Designing a nanobody against a nuclear transport factor 2 family protein

Target, a nuclear transport factor 2 family protein from a Xanthomonadales bacterium: MWALLLTLLLVGCASTSPSSSGRSTGSTAAVVQGYEAAFNAHSPEQVGRWLHEELSWLAIDGDQVRVEARGRAAMLQWLHGYFAQLPDVRAQIETFHGDGRYVAVHECLSWRHEGQARQQCAHGTYEIDNGLIRRVWYWPVEG

Starting nanobody, numbered sequentially like the target: QVQLQESGGGLVQPGGSLRLSCAASGTISDFSMMGWYRQAPGKERELVASILSRFLKLYAESVEGRFTISRDNVKNTLYLQMNSLKPEDTAMYYCRDILTDSWGQGTQVTVSS

Here is the predicted structure of the unmutated complex.
């Protein structure tokens, strides 16, 4: 025998508090997102606010690690030239697993060259020290 | 102040290959932004290829697939490997450090039978 019981007992409006505080541990993803936004504003000054003074930008090639850039000041000079050469470049940085110090990323750069859309992506890891990017490791560009 | 010296130009038949070298005085930094440019008689200087980072190389459409830019950090040398050369590639070729706007003296490439 089928009994239709319309018993909607909402015994408590579970107005959930925003769980926005439950993002990645230690806000390492938030630092990368801030860097991404500053990069996309094409402002070396704004980017520099996310960079540790002793920044290392590193490339992984098989069993070797090479320093591509060292220091915040050198990076800012490089970014000035980079944005001048690629005035429409945009970064999209997806963060995956992070803790209080490290976060894995998949980073894509897109731009236009002689009227054609271009894109370049790589896996990487950001190391965050006291809210600043201390090191970035990149694997070879996908391709 | 970076000083640049090109070498490796010469006369080659159509379809041939050349490798240009650009030696830099002092240390090329890991952040060096460098390129190869060329100027044919009666034409303006044009970009051929550039390295903007370890991960980003740009090529003129006319040379893409035939030319390869590379850098040797140990030797502080920029290279341009030029394959499948055409008469239209005949020009004076120049090396440039883009950030300091420093130029080499150039090396002549002539593609002719």
């Amino acid at each position: 025998m089928w009994a239709l019981l319309l018993t909607l007992l909402l015994v408590g409006c579970a107005s959930t508090s925003p769980s926005s505080s439950g993002r990645s541990t230690g806000s390492t993803a938030a630092v990368v997102q801030g860097y991404e936004a500053a990069f996309n504003a094409h402002s070396p000054e704004q980017v520099g606010r996310w960079l540790h003074e002793e920044l290392s930008w590193l490339a992984i090639d098989g069993d070797q690690v090479r320093v591509e850039a060292r220091g915040r000041a050198a990076m800012l000079q490089w970014l000035h030239g980079y944005f001048a050469q690629l005035p429409d470049v945009r970064a999209q940085i997806e963060t995956f697993h992070g803790d209080g110090r490290y976060v894995a990323v998949h980073e894509c750069l897109s731009w236009r060259h002689e009227g054609q859309a271009r894109q370049q992506c790589a896996h990487g890891t950001y190391e965050i020290d006291n809210g600043l990017i201390r090191r970035v490791w990149y694997w070879p560009v996908e391709g | 102040q970076v000083q640049l010296q090109e070498s490796g130009g010469g006369l080659v038949q159509p379809g041939g290959s050349l490798r240009l070298s650009c030696a830099a005085s002092g240390t090329i930094s890991d952040f060096s932004m460098m390129g190869w440019y060329r100027q044919a008689p009666g034409k303006e200087r044009e970009l051929v290829a550039s390295i903007l980072s370890r991960f980003l190389k740009l090529y003129a459409e006319s040379v893409e697939g035939r030319f390869t830019i590379s850098r040797d950090n140990v030797k502080n040398t920029l290279y341009l490997q030029m394959n499948s050369l055409k008469p239209e590639d005949t020009a004076m070729y120049y090396c440039r450090d883009i950030l300091t706007d420093s130029w080499g003296q150039g090396t002549q490439v002539t593609v002719s039978s």

All structures and binding effects here are inferred by computation, not observed.

1. Problem: Binder Leu56, in CDR2, packs against target Tyr82 and Trp111. What does tryptophan in place of Leu56 do? Solution: The mutant ranks far worse than the starting design, which remains the reference. No reliable pose emerges, perhaps because the large ring is hard to fit between these aromatic residues.

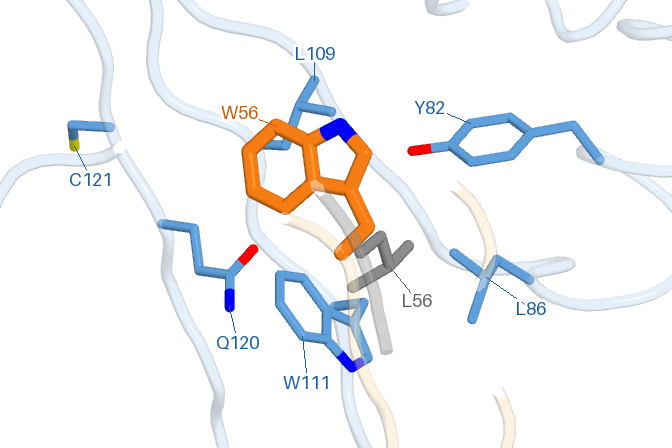
Tryptophan in place of Leu56 near target Tyr82 and Trp111, with the old side chain gray, the new one orange and target residues blue. Throughout, dashed lines are the polar contacts of just the one model drawn; the description keeps to bonds found in a majority of the models.

2. Problem: In CDR2, Leu52 touches target Trp78, Tyr82, Gln85 and Leu86, Arg54 pairs with target Asp61 and Glu68, and Leu56 and Leu58 meet target Trp111. How does the binder fare with asparagine in place of Leu52, isoleucine in place of Arg54, glutamine in place of Leu56 and phenylalanine in place of Leu58? Solution: The calculation strongly disfavors the set and finds no convincing pose. Losing nonpolar surface and salt bridges could both matter, but no single change can be blamed.

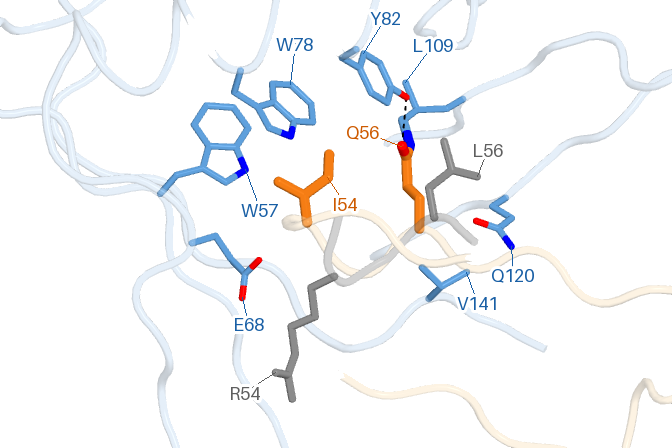
Glutamine in place of Leu56 and isoleucine in place of Arg54, with target Glu68, Trp78 and Tyr82.

3. Problem: Binder Met33, in CDR1, rests on the target helix at Trp78, Gly81 and Tyr82. What follows from proline in place of Met33? Solution: The predicted effect is strongly negative, and the pose is uncertain. Proline has less reach and restricts the backbone, either of which might spoil the fit.

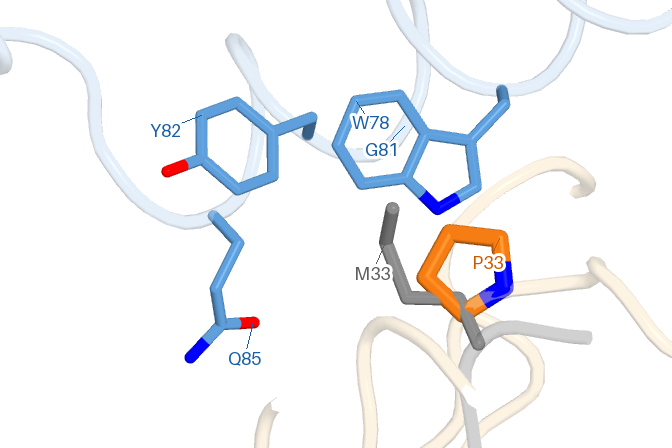
Proline in place of Met33, with target Trp78, Gly81 and Tyr82.

4. Problem: Binder Asp30 grazes target Glu68, while Phe31 covers Glu68, Ala69, Ala74 and Trp78. Binder Leu52 lies on the helix, and Phe55 contacts target Ala59, Gln120 and Val141. What about valine in place of Asp30, tyrosine in place of Phe31, phenylalanine in place of Leu52 and threonine in place of Phe55? Solution: This mutant ranks far worse. Without a dependable pose, the cause cannot be traced.

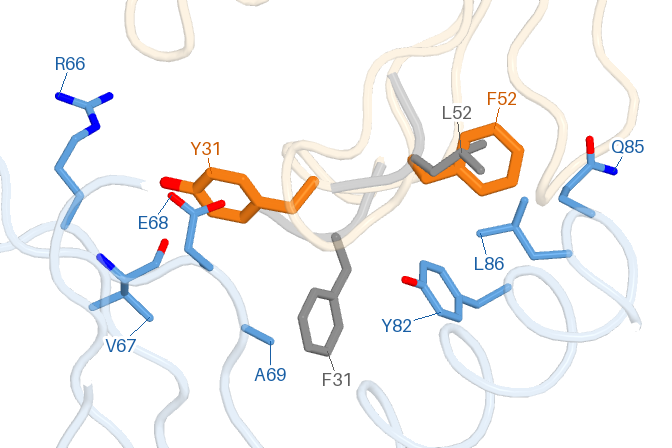
Tyrosine in place of Phe31 and phenylalanine in place of Leu52, laid onto the earlier pose near target Glu68, Ala69 and Tyr82.

5. Problem: Binder Ile28, in CDR1, makes no lasting contact with the target. Does asparagine in place of Ile28 matter? Solution: The change is favored by the calculation and enters the reference. Asn28 also stays clear of the target, but binder Arg54 gains a backbone hydrogen bond with target Glu68. Any benefit is probably indirect, perhaps through loop shape.

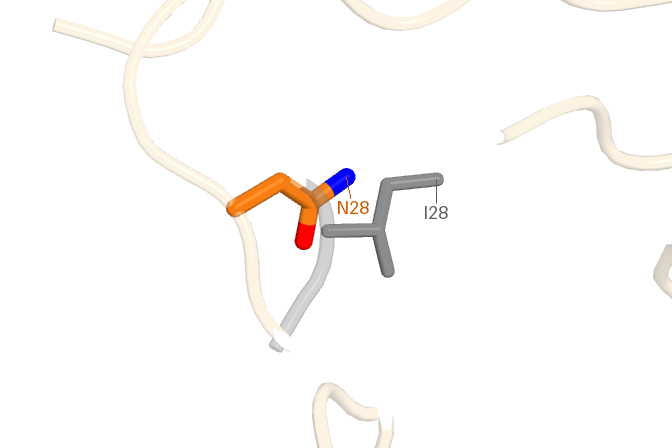
Asparagine in place of Ile28, with no target residue near enough to draw.

6. Problem: Binder Leu99, in CDR3, packs against target Trp78. What happens with asparagine in place of Leu99? Solution: The mutant ranks worse and is dropped. Asn99 makes a backbone hydrogen bond with target Gln77, which in this setting apparently fails to repay the lost packing on Trp78.

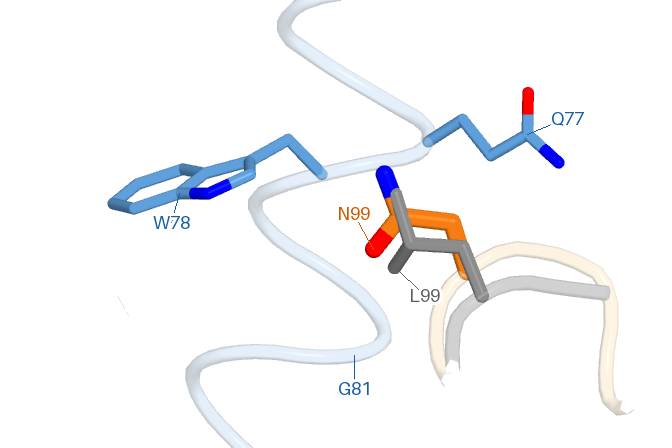
Asparagine in place of Leu99, with target Gln77, Trp78 and Gly81.

7. Problem: Binder Ser29, in CDR1, has no regular partner on the target. What does isoleucine in place of Ser29 bring? Solution: The predicted effect is neutral, so the reference stands. Binder Phe31 picks up target Val67, but Ile29 itself finds nothing to pack against.

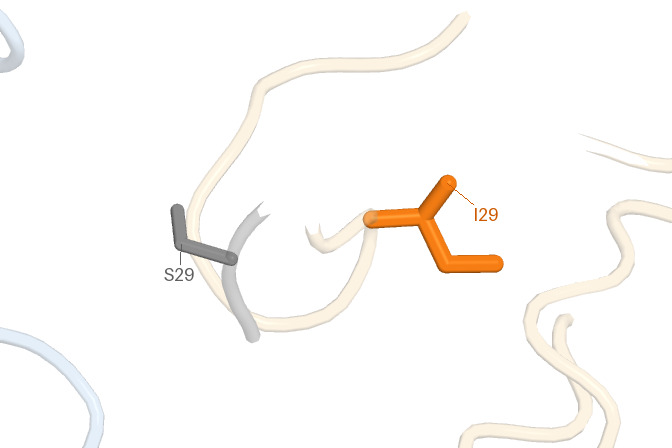
Isoleucine in place of Ser29, with the old binder laid onto the new pose and no target residue near enough to draw.

8. Problem: Binder Leu56 sits against target Tyr82 and Trp111. How does aspartate in place of Leu56 compare? Solution: It is disfavored by the calculation. Asp56 touches and hydrogen-bonds to Tyr82, and binder Leu58 reaches target Leu86, but position 56 loses Trp111. A charge is probably costly in these largely nonpolar surroundings.

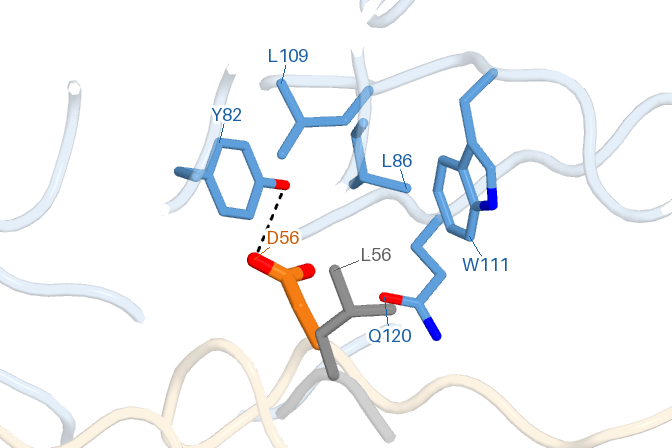
Aspartate in place of Leu56, with target Tyr82 and Trp111.

9. Problem: Binder Leu56 touches the same aromatic pair in the reference carrying Asn28. What does tryptophan in place of Leu56 do in this background? Solution: The mutant ranks worse. Trp56 lies against target Leu109, Gln120 and Val141 instead. Binder Leu58 gains target Leu86, but binder Ser53 loses target Trp78 and binder Phe55 loses its hydrogen bond with Gln120. The bulk seems to unsettle the loop.

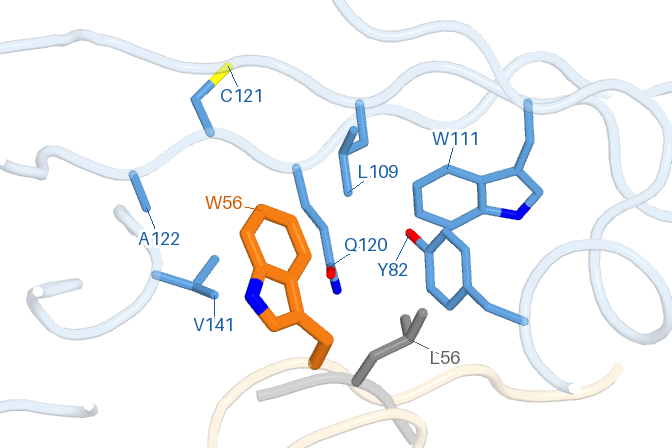
Tryptophan in place of Leu56, with target Leu109, Gln120 and Val141.

10. Problem: Binder Leu99 leans on target Trp78. What comes of tyrosine in place of Leu99? Solution: The predicted effect is negative. Tyr99 packs against target Gln77 and Trp78, while binder Ser53 loses its contact with Trp78. The ring may gain its place at the expense of CDR2.

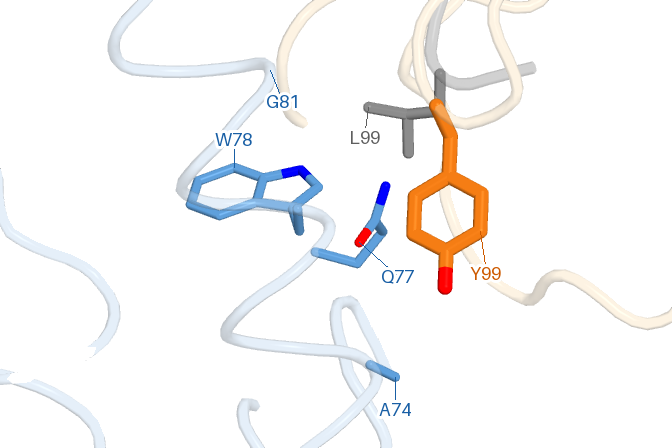
Tyrosine in place of Leu99, with target Gln77 and Trp78.

11. Problem: Binder Asp30 brushes target Val67, and Arg54 forms a salt bridge with target Asp61. Binder Phe55 covers target Ala59, Pro140 and Val141, and Leu56 meets target Tyr82 and Trp111. What results from tyrosine in place of both Asp30 and Arg54, glutamate in place of Phe55 and phenylalanine in place of Leu56? Solution: The calculation disfavors the combination. Tyr30 only grazes target Glu68, Tyr54 hydrogen-bonds to target Arg66, Phe56 touches target Leu86 and Trp111, and Glu55 has no stable partner. The lost salt bridge and Phe55 packing are plausible causes, though neither is isolated.

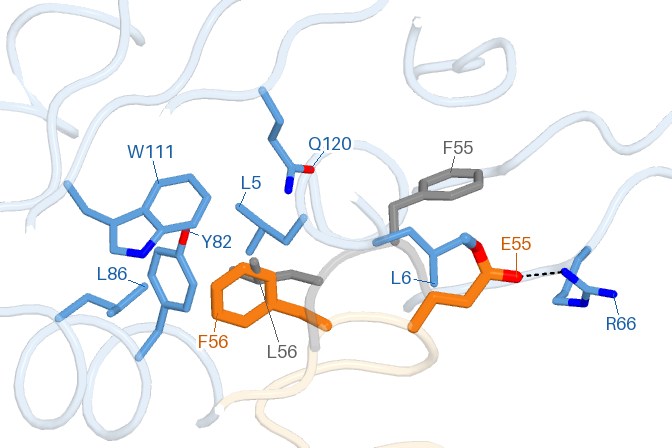
Glutamate in place of Phe55 and phenylalanine in place of Leu56, with target Tyr82, Leu86 and Trp111.

12. Problem: Binder Ile98, in CDR3, packs against target Gln85. What is the effect of threonine in place of Ile98? Solution: The mutant ranks worse. Thr98 scarcely reaches Gln85, suggesting that the larger nonpolar side chain matters. New contacts from binder Ser50, Leu58 and Leu99 to target Gln85, Leu86 and Gln77, respectively, do not compensate.

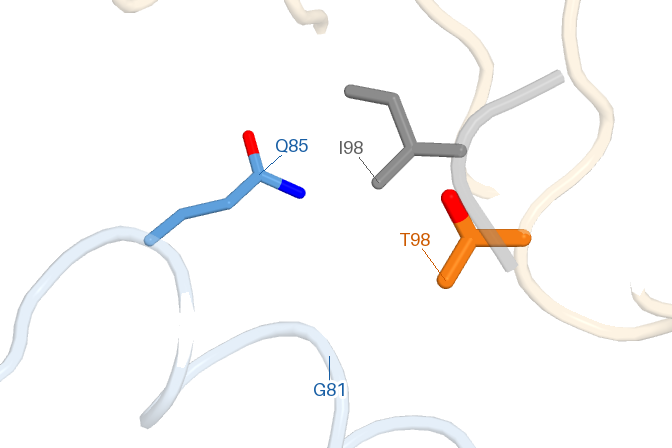
Threonine in place of Ile98, with target Gly81 and Gln85.

13. Problem: Binder Asp30 skims target Val67, Leu52 touches target Gln85 and Leu86, Phe55 covers target Pro140 and Val141, and Tyr59 has a backbone hydrogen bond with target His113. What about phenylalanine in place of Asp30, tyrosine in place of Leu52, leucine in place of Phe55 and threonine in place of Tyr59? Solution: The predicted effect is strongly negative. No trustworthy pose results, so contacts cannot explain why.

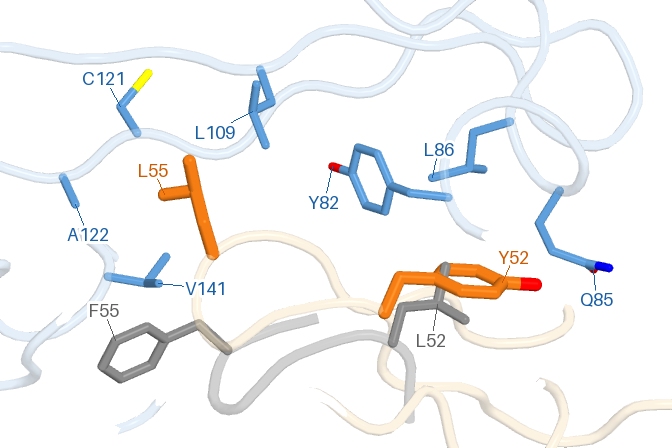
Leucine in place of Phe55 and tyrosine in place of Leu52, with target Gln85, Leu86 and Val141.

14. Problem: Binder Asp30 and Phe31 lie by target Val67, Ala69 and Ala74, while binder Leu52 and Ser53 contact target Trp78. How do proline in place of Asp30, leucine in place of Phe31 and phenylalanine in place of both Leu52 and Ser53 fare? Solution: Together they rank far worse, and the pose moves. Pro30 meets target Glu68 and Trp78, Leu31 loses contact, Phe52 stays on the helix, and Phe53 reaches target Trp57, Met75 and Tyr82. Binder Phe55 leaves target Pro140. The added rings may push the binder out of position.

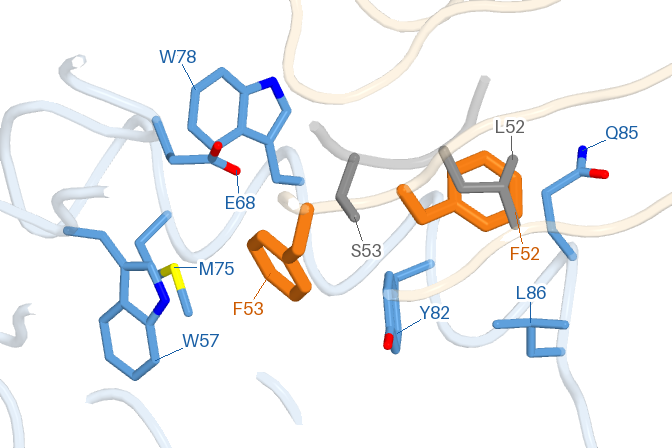
Phenylalanine in place of Leu52 and Ser53, with target Trp57, Met75, Trp78 and Tyr82.

15. Problem: Binder Ser32 has no persistent contact, Met33 rests on target Trp78, Gly81 and Tyr82, and binder Ser53 and Leu99 touch Trp78. What happens with proline in place of Ser32, isoleucine in place of Met33, threonine in place of Ser53 and asparagine in place of Leu99? Solution: The calculation strongly favors this mutant, which becomes the reference. Pro32 stays off the target, Ile33 and Thr53 keep the earlier contacts, and Asn99 hydrogen-bonds to the backbone of target Gln77 and Trp78. Binder Asp30, Ser50 and Leu56 gain target Arg70, Gln85 and Gln120, respectively. Binder Arg54 loses its backbone bond with target Glu68, Phe55 leaves target Ala59, and Leu56 leaves Tyr82. Proline and the branched side chains may stiffen the loops, but no change earns individual credit, and Asn99 alone ranks worse.

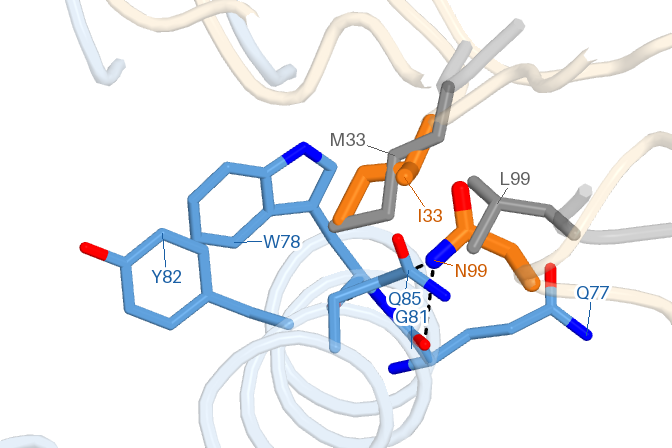
Isoleucine in place of Met33 and asparagine in place of Leu99, with target Gln77, Trp78 and Tyr82.

16. Problem: Binder Ser29 still lacks a steady target contact. What does isoleucine in place of Ser29 do in this reference? Solution: The mutant ranks better, and the change is kept. Ile29 now packs against target Ala74, Gln77 and Trp78, although binder Leu58 loses target Leu86. Since this change is neutral in mutant 7, the intervening changes probably bring it within reach of the helix.

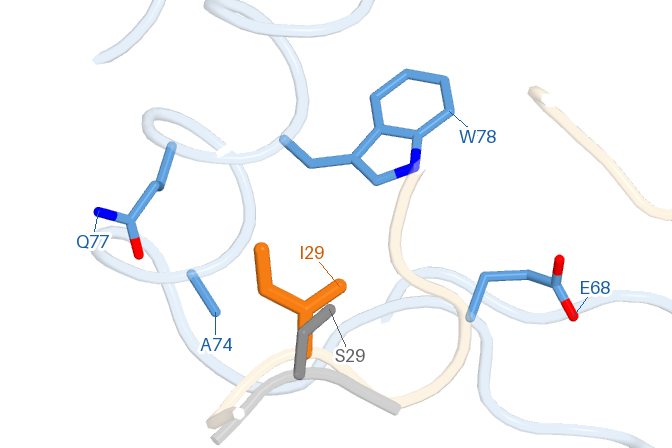
Isoleucine in place of Ser29, with target Ala74, Gln77 and Trp78.

The best design overall is mutant 16, which carries Asn28, Ile29, Pro32, Ile33, Thr53 and Asn99. It ranks far better than the start and has a confidently predicted interface.

Final sequence: QVQLQESGGGLVQPGGSLRLSCAASGTNIDFPIMGWYRQAPGKERELVASILTRFLKLYAESVEGRFTISRDNVKNTLYLQMNSLKPEDTAMYYCRDINTDSWGQGTQVTVSS

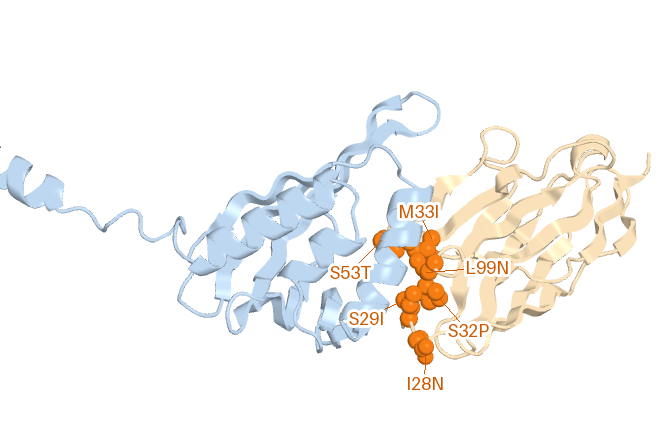
The final complex, with the target pale blue, the binder pale orange and the changed side chains as orange spheres.

The predictions favor covering the target's helical face from Ala74 to Gln85, especially Trp78, with medium-sized side chains: binder Ile29, Ile33, Leu52, Thr53 and Ile98. Binder Ser50 and Asn99 add hydrogen bonds there, though Asn99 is favored only alongside other changes. Along the target strand, binder Asp30 and Arg54 form salt bridges with Arg70 and Glu68, and Phe31 pairs its backbone with Glu68. In CDR2, the predictions favor keeping aromatic Phe55 against target Pro140 and Val141, and Leu56 against target Trp111, with Leu58 and Tyr59 beside target His113.

They disfavor tryptophan or aspartate at binder position 56, proline at 33, threonine at 98 and tyrosine at 99. Every mutant replacing Leu52, Arg54 or Phe55 also ranks worse, though always with other changes present.